Our target is an ArsC/Spx/MgsR family protein from Saccharicrinis aurantiacus.

Target sequence: MKVIFFEKPGCINNTKQKALLAEHNVEVEAKSLLTEQWTKESLRPFFGNLPINKWFNSTAPSIKNGNIKPSDFDEESAIEVMLKEPLLIRRPLMIIDGHRVCGFDHPKVQKLINNIDTSELLVCPQQNNKCD

Starting nanobody, numbered sequentially along the chain: QVQLVESGGGLVQAGGSLRLSCAASGRTFRIDAMGWFRQAPGKERESVAAITWRRGGTHYADSVKGRFTISRDNSKNTVYLQMNSLKPEDTAVYYCAAMVRSESDPDTEEEYWGQGTQVTVSS

Co-folded model of the target and the binder:
């Protein structure tokens, strides 16, 4: 299985995330989020139905120094500022089976690394229905 | 807090080999991953290799695949980088790094870096 992974090159957290994906036989095509030629149309789908404050990288210098507050933005203005300053974009952005997602905590990403307690998933269908 | 100490750097001729070591000390029981990064003069720091601590999953930069091997010894809290078939473009300061789960917030990880070790590959 192959995914596209938009990262900050040299980031240890993104590098750990790629090693975790490889551990689960996920092939990663890494790209630099910072040099990607983003447009409004190409960037917006990654955020899906996330609240706008979850689109932002809270550790970005502009946010940490108070110059930018995620709460001040609507959908269009958030995208516009991110096109000007890609460090504001929450990492990683990923494409998984054609689906664009934001954040390593996204359910589609967590499913790839089996971050669900499988002992709870071994529920017998009869037990799960409780009808028997 | 975790402290990282690299060793094994030096000067080597092209085609040669070096083995880097990085020993972690301090509160090491929450290490989730370790890795090697490098920075050449005038360039940005780049990932070289990483290994997950419990299961040993690895990642390599394309430029080093087939030549470099990362490994770990969990009993010594040590990660290694075996560098074979070295090229002049491998010349850089090599840094060890670790991701460590926070004791106070299990959803937070802290990153720790070594001071670096110089690797110089002469033609």

Every structure and binding outcome here comes from a model, and none is measured.

We begin with Glu109Leu, in the binder's CDR3. Carrying it, the binder is predicted to bind far worse than the starting design, our incumbent. Glu109 forms a salt bridge with target Lys16, which uncharged leucine cannot do, and the variant has no reliable placement on the target. That charge pair probably matters, and we keep glutamate.

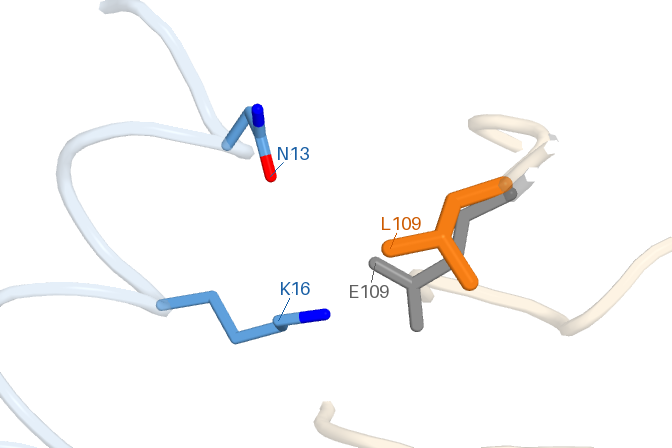
Glu109Leu laid onto the earlier pose near target Asn13 and Lys16, with the old side chain gray, the new one orange and target residues blue. Throughout, dashed lines are the polar contacts of just the one model drawn; the description keeps to bonds found in a majority of the models.

Next comes Met99Glu, also in CDR3, and the predicted hold is neither tighter nor looser. Methionine packs against target Ile12, Asn13 and Lys16. Glutamate gives up Ile12 but adds a salt bridge to Lys16, while binder Ala50 picks up target Thr15. The gains and the loss may cancel, and the incumbent stays.

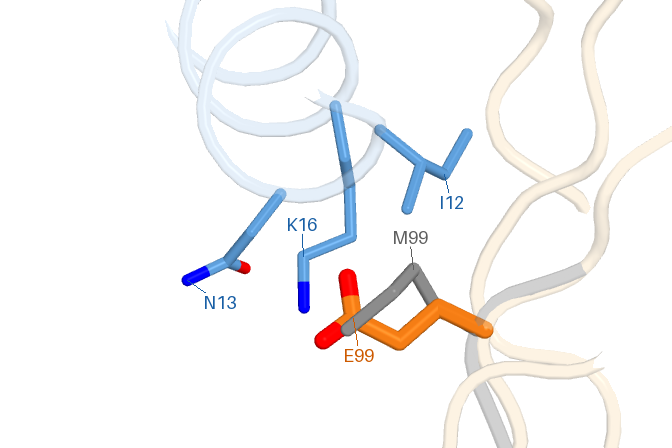
Met99Glu with target Ile12, Asn13 and Lys16, the old binder laid onto the new pose.

If we give the binder His59Trp, in CDR2, it is expected to bind better. Histidine rests on target Lys18 and Ala19. Tryptophan keeps both and reaches Thr15, which also gains a hydrogen bond from binder Ser47. The broader ring plausibly covers more of this helical surface. This becomes the incumbent.

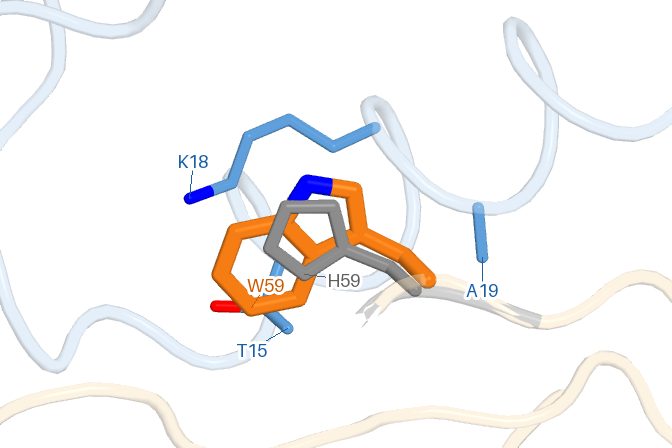
His59Trp with target Thr15, Lys18 and Ala19.

Round four pairs Gly57Lys with Thr58Asp in CDR2, a combination predicted to be very unfavorable for binding. In the incumbent, Gly57 only grazes target Ala19 and Glu23, and Thr58 grazes Ala19 and Ala22. With two charged side chains here, no dependable pose emerges. We cannot tell which edit is responsible, and both are dropped.

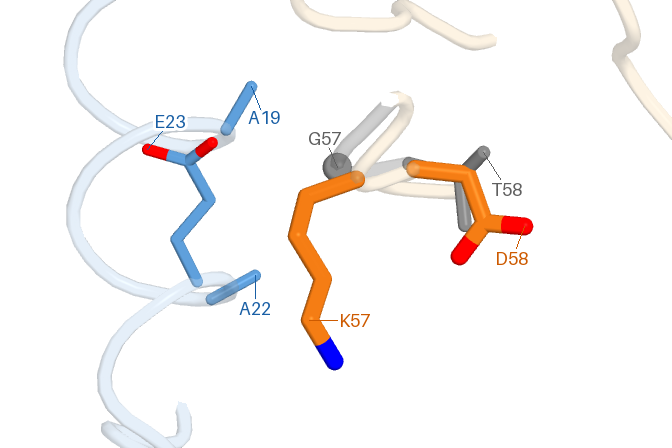
Gly57Lys and Thr58Asp with target Ala19, Ala22 and Glu23.

With Met99Phe, the binder is predicted to bind far worse than the incumbent. The ring still meets target Ile12 and Lys16 but loses Asn13. Since glutamate is tolerated here, shape may matter more than hydrophobicity: a rigid ring cannot bend to fit as those chains can. Methionine stays.

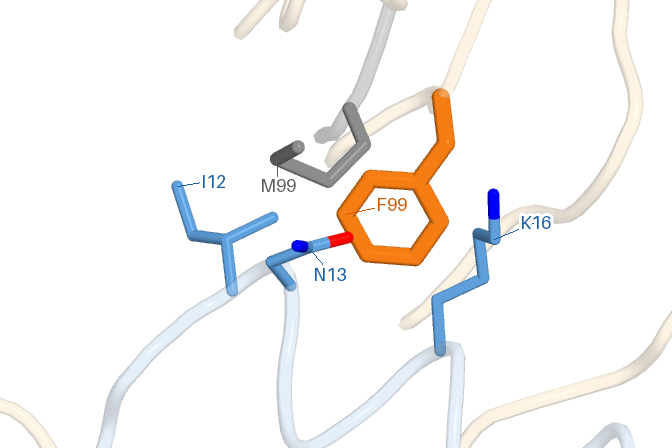
Met99Phe with target Ile12, Asn13 and Lys16.

Now the edit is Pro106Leu, in CDR3, and the computed hold is tighter. Neither residue touches the target consistently, so direct contacts do not explain this. The pose does shift, and perhaps removing proline's backbone constraint lets the loop settle differently. We carry Leu106 forward alongside Trp59.

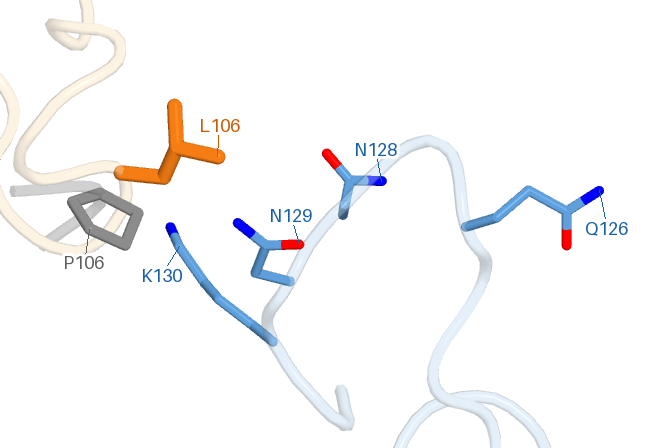
Pro106Leu with target Gln126, Asn128, Asn129 and Lys130.

Give the binder Gly35Gln, in CDR1, and it is expected to bind much worse. Glycine just brushes target Ile12. Glutamine packs against Ile12 and Thr15 and hydrogen-bonds to the Ile12 backbone, but the pose moves and the binder's framework Phe37 loses Thr15. The new side chain may take up room the target needs, so even an added hydrogen bond can be a poor trade. We keep glycine.

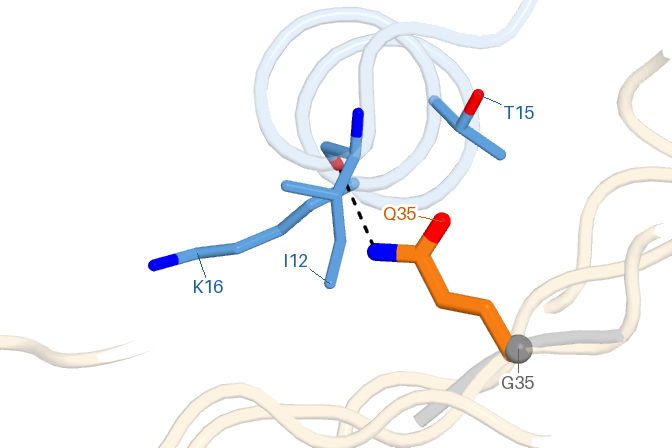
Gly35Gln with target Ile12, Thr15 and Lys16.

In round eight, Glu109Pro is predicted to be strongly unfavorable. The salt bridge from this position to target Lys16 disappears, and proline makes no lasting contact. Binder Asp32 pairs with Lys16 instead, apparently without making up the loss. Together with the leucine result, this argues for an acid at 109, and the incumbent stands.

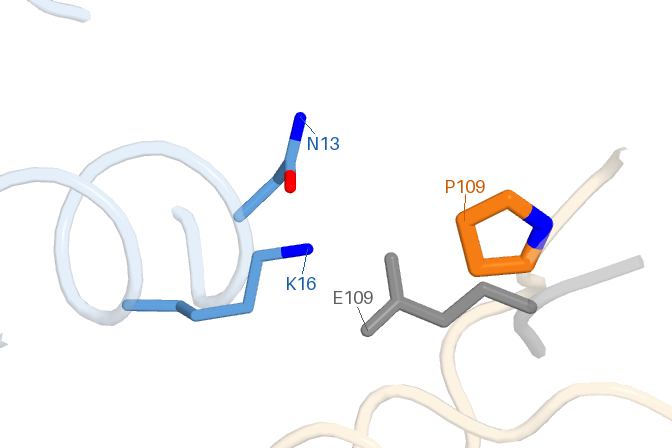
Glu109Pro with target Asn13 and Lys16.

Carrying Met99Tyr, the binder is modelled as binding far worse. Tyrosine keeps methionine's contacts with target Ile12, Asn13 and Lys16 and adds a hydrogen bond to Asn13, while binder Asp32 forms a salt bridge with Lys16. But the pose shifts, breaking the hydrogen bonds from binder Ser47 to target Thr15 and from the binder's Gly57 backbone to target Glu23. Again a ring seems to fit poorly, and we keep methionine.

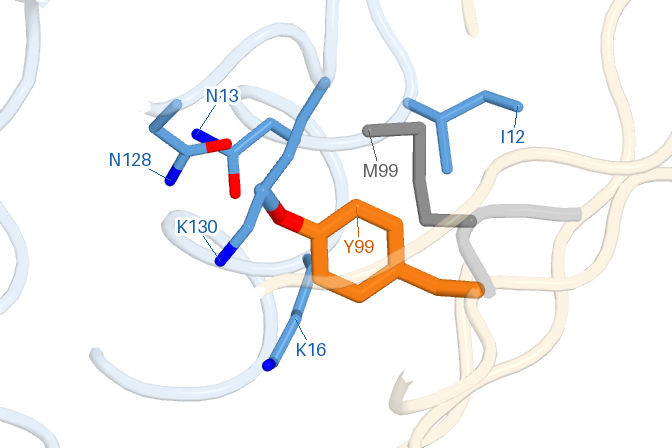
Met99Tyr with target Ile12, Asn13, Lys16, Asn128 and Lys130.

Round ten combines Trp59Leu and Glu109Tyr, and the predicted grip is far looser. We remove both the ring lying across target Thr15, Lys18 and Ala19 and the charge that pairs with Lys16, and the model finds no convincing arrangement. Either loss could contribute, though the earlier edits at 109 suggest that one might suffice. Neither edit is kept.

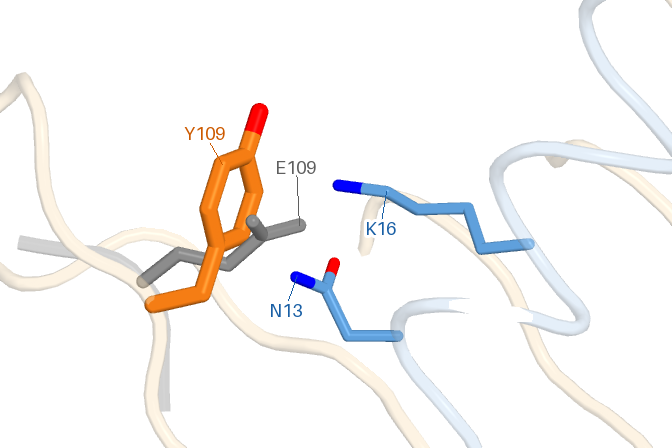
Glu109Tyr near target Asn13 and Lys16, the variant laid onto the earlier pose.

If the binder takes Ala50Ile and Arg54Lys together, both in CDR2, it is expected to bind better. Alanine touches target Thr15, and isoleucine extends that packing to Lys16. Position 54 has no stable contact before or after. The pose adjusts, and binder Arg55 now reaches target His24. Fuller nonpolar packing at 50 is a plausible explanation, but this round cannot separate the edits. Both enter the incumbent.

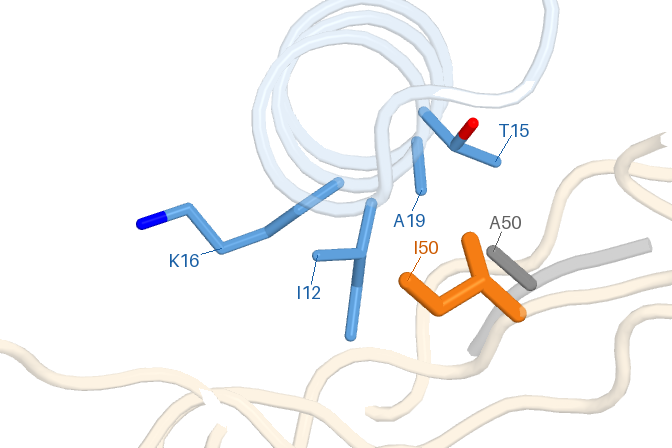
Ala50Ile with target Ile12, Thr15, Lys16 and Ala19.

Gly57His, in round twelve, is computed to be highly unfavorable. Glycine's backbone hydrogen bond to target Glu23 gives way to histidine packing on that residue. As the pose shifts, binder Thr52 loses its contact with Ala19 and its hydrogen bond to Glu23, and binder Arg55 leaves His24. Here, as perhaps with lysine earlier, a large side chain seems to crowd the loop. Glycine stays.

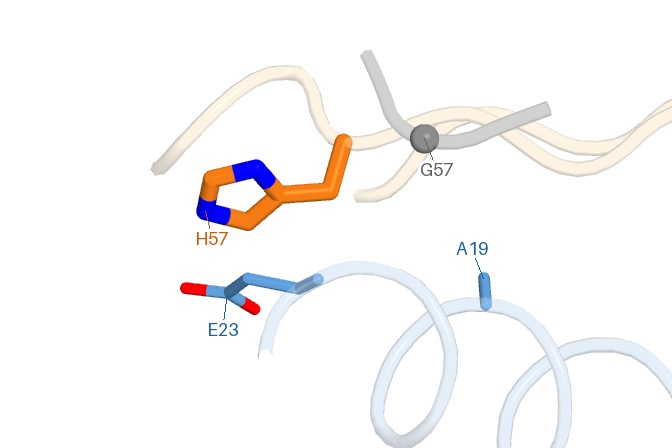
Gly57His with target Ala19 and Glu23.

With Thr52Ala, in CDR2, the binder is predicted to bind far worse than the incumbent. Threonine packs against target Ala19, Leu20 and Glu23 and hydrogen-bonds to Glu23. Alanine has less bulk and no hydroxyl, and the complex has no well-defined pose. Threonine's mix of packing and polarity probably suits this spot, and we retain it.

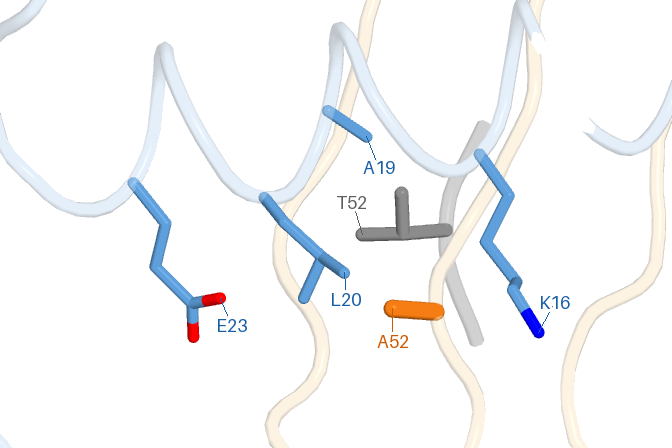
Thr52Ala with target Lys16, Ala19, Leu20 and Glu23.

The next edit is Ala97Lys, in CDR3, and the modelled hold is much looser. Alanine sits at the edge of target Ile12, whereas the lysine variant cannot be placed with any confidence. A long, charged side chain is probably hard to accommodate beside that hydrophobic residue. The incumbent is unchanged.

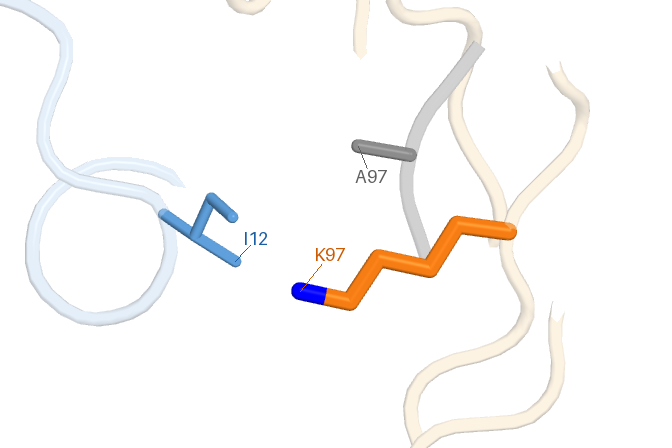
Ala97Lys with target Ile12.

Give the binder Ile50Asn, and we expect it to bind far worse. Isoleucine lies against target Thr15 and Lys16, and with asparagine no trustworthy pose remains. The two side chains are broadly similar in size, and alanine also packs here, so the likely trouble is a polar amide in a spot suited to hydrocarbon. We keep isoleucine.

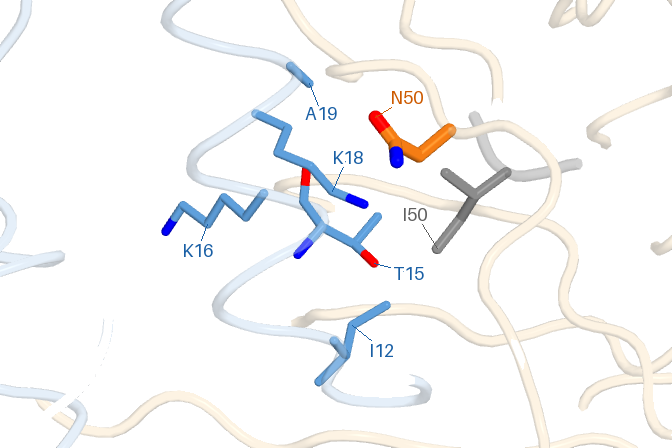
Ile50Asn with target Ile12, Thr15, Lys16, Lys18 and Ala19.

Arg55Ser, in CDR2, is predicted to be roughly neutral for binding. Arginine packs on target Glu23 and His24, while serine hydrogen-bonds to Glu23. Binder Thr52 and Gly57 lose their own hydrogen bonds to Glu23, and Thr52 also loses Ala19. Serine's new bond may compensate, which suggests Glu23 can be satisfied in more than one way. The incumbent stays.

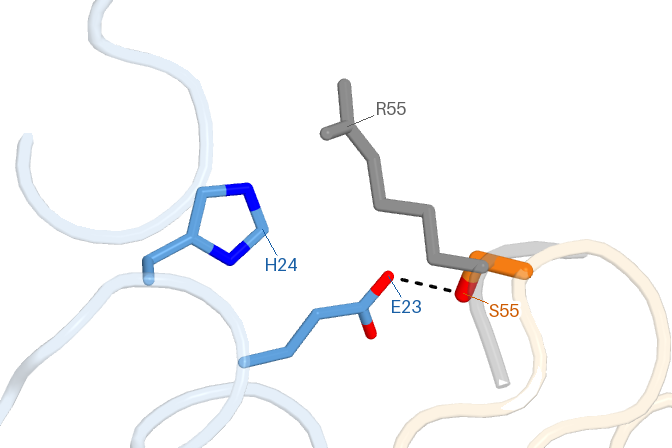
Arg55Ser with target Glu23 and His24.

The best design overall therefore carries Ala50Ile, Arg54Lys, His59Trp and Pro106Leu. It has a confidently modelled interface and is predicted to bind far better than the starting nanobody.

Final sequence: QVQLVESGGGLVQAGGSLRLSCAASGRTFRIDAMGWFRQAPGKERESVAIITWKRGGTWYADSVKGRFTISRDNSKNTVYLQMNSLKPEDTAVYYCAAMVRSESDLDTEEEYWGQGTQVTVSS

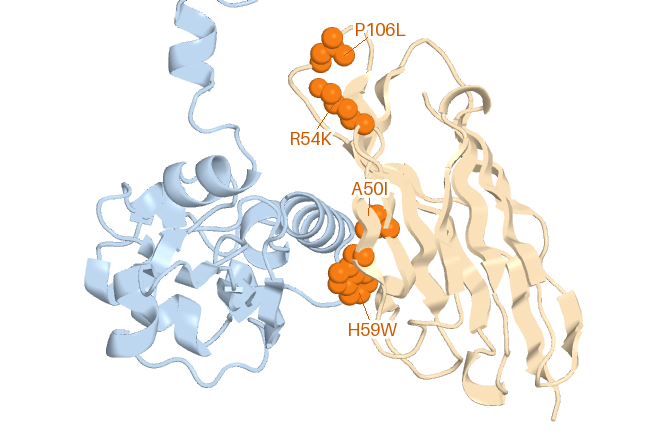
The whole final complex, with the target pale blue, the binder pale orange and side chains that differ from the start as orange spheres.

So what does this target want? The predictions favor a binder that covers its helical stretch from Ile12 to His24. Target Ile12 is met by binder Phe37, Met99, Glu111 and Trp113, and target Thr15 by Phe37, Ser47, Ile50 and Trp59. Target Lys16 calls for an acid at binder position 109, with packing from Ala33, Ile50 and Met99. On the binder, the predictions also favor a nonpolar side chain at 50, a broad aromatic at 59 and a flexible, unbranched chain at 99. Around target Glu23, they favor threonine at binder 52 and glycine at 57, while 55 accepts arginine or serine. Leucine at 106 is favored for reasons the contacts leave open, and lysine at 54 is never tested alone.

What the predictions advise against is removing the charge at 109, trimming Thr52, or putting a polar amide at 50 or a ring at 99. They also favor leaving binder positions 35, 57 and 97 small, since every larger side chain tried there comes with much weaker predicted binding.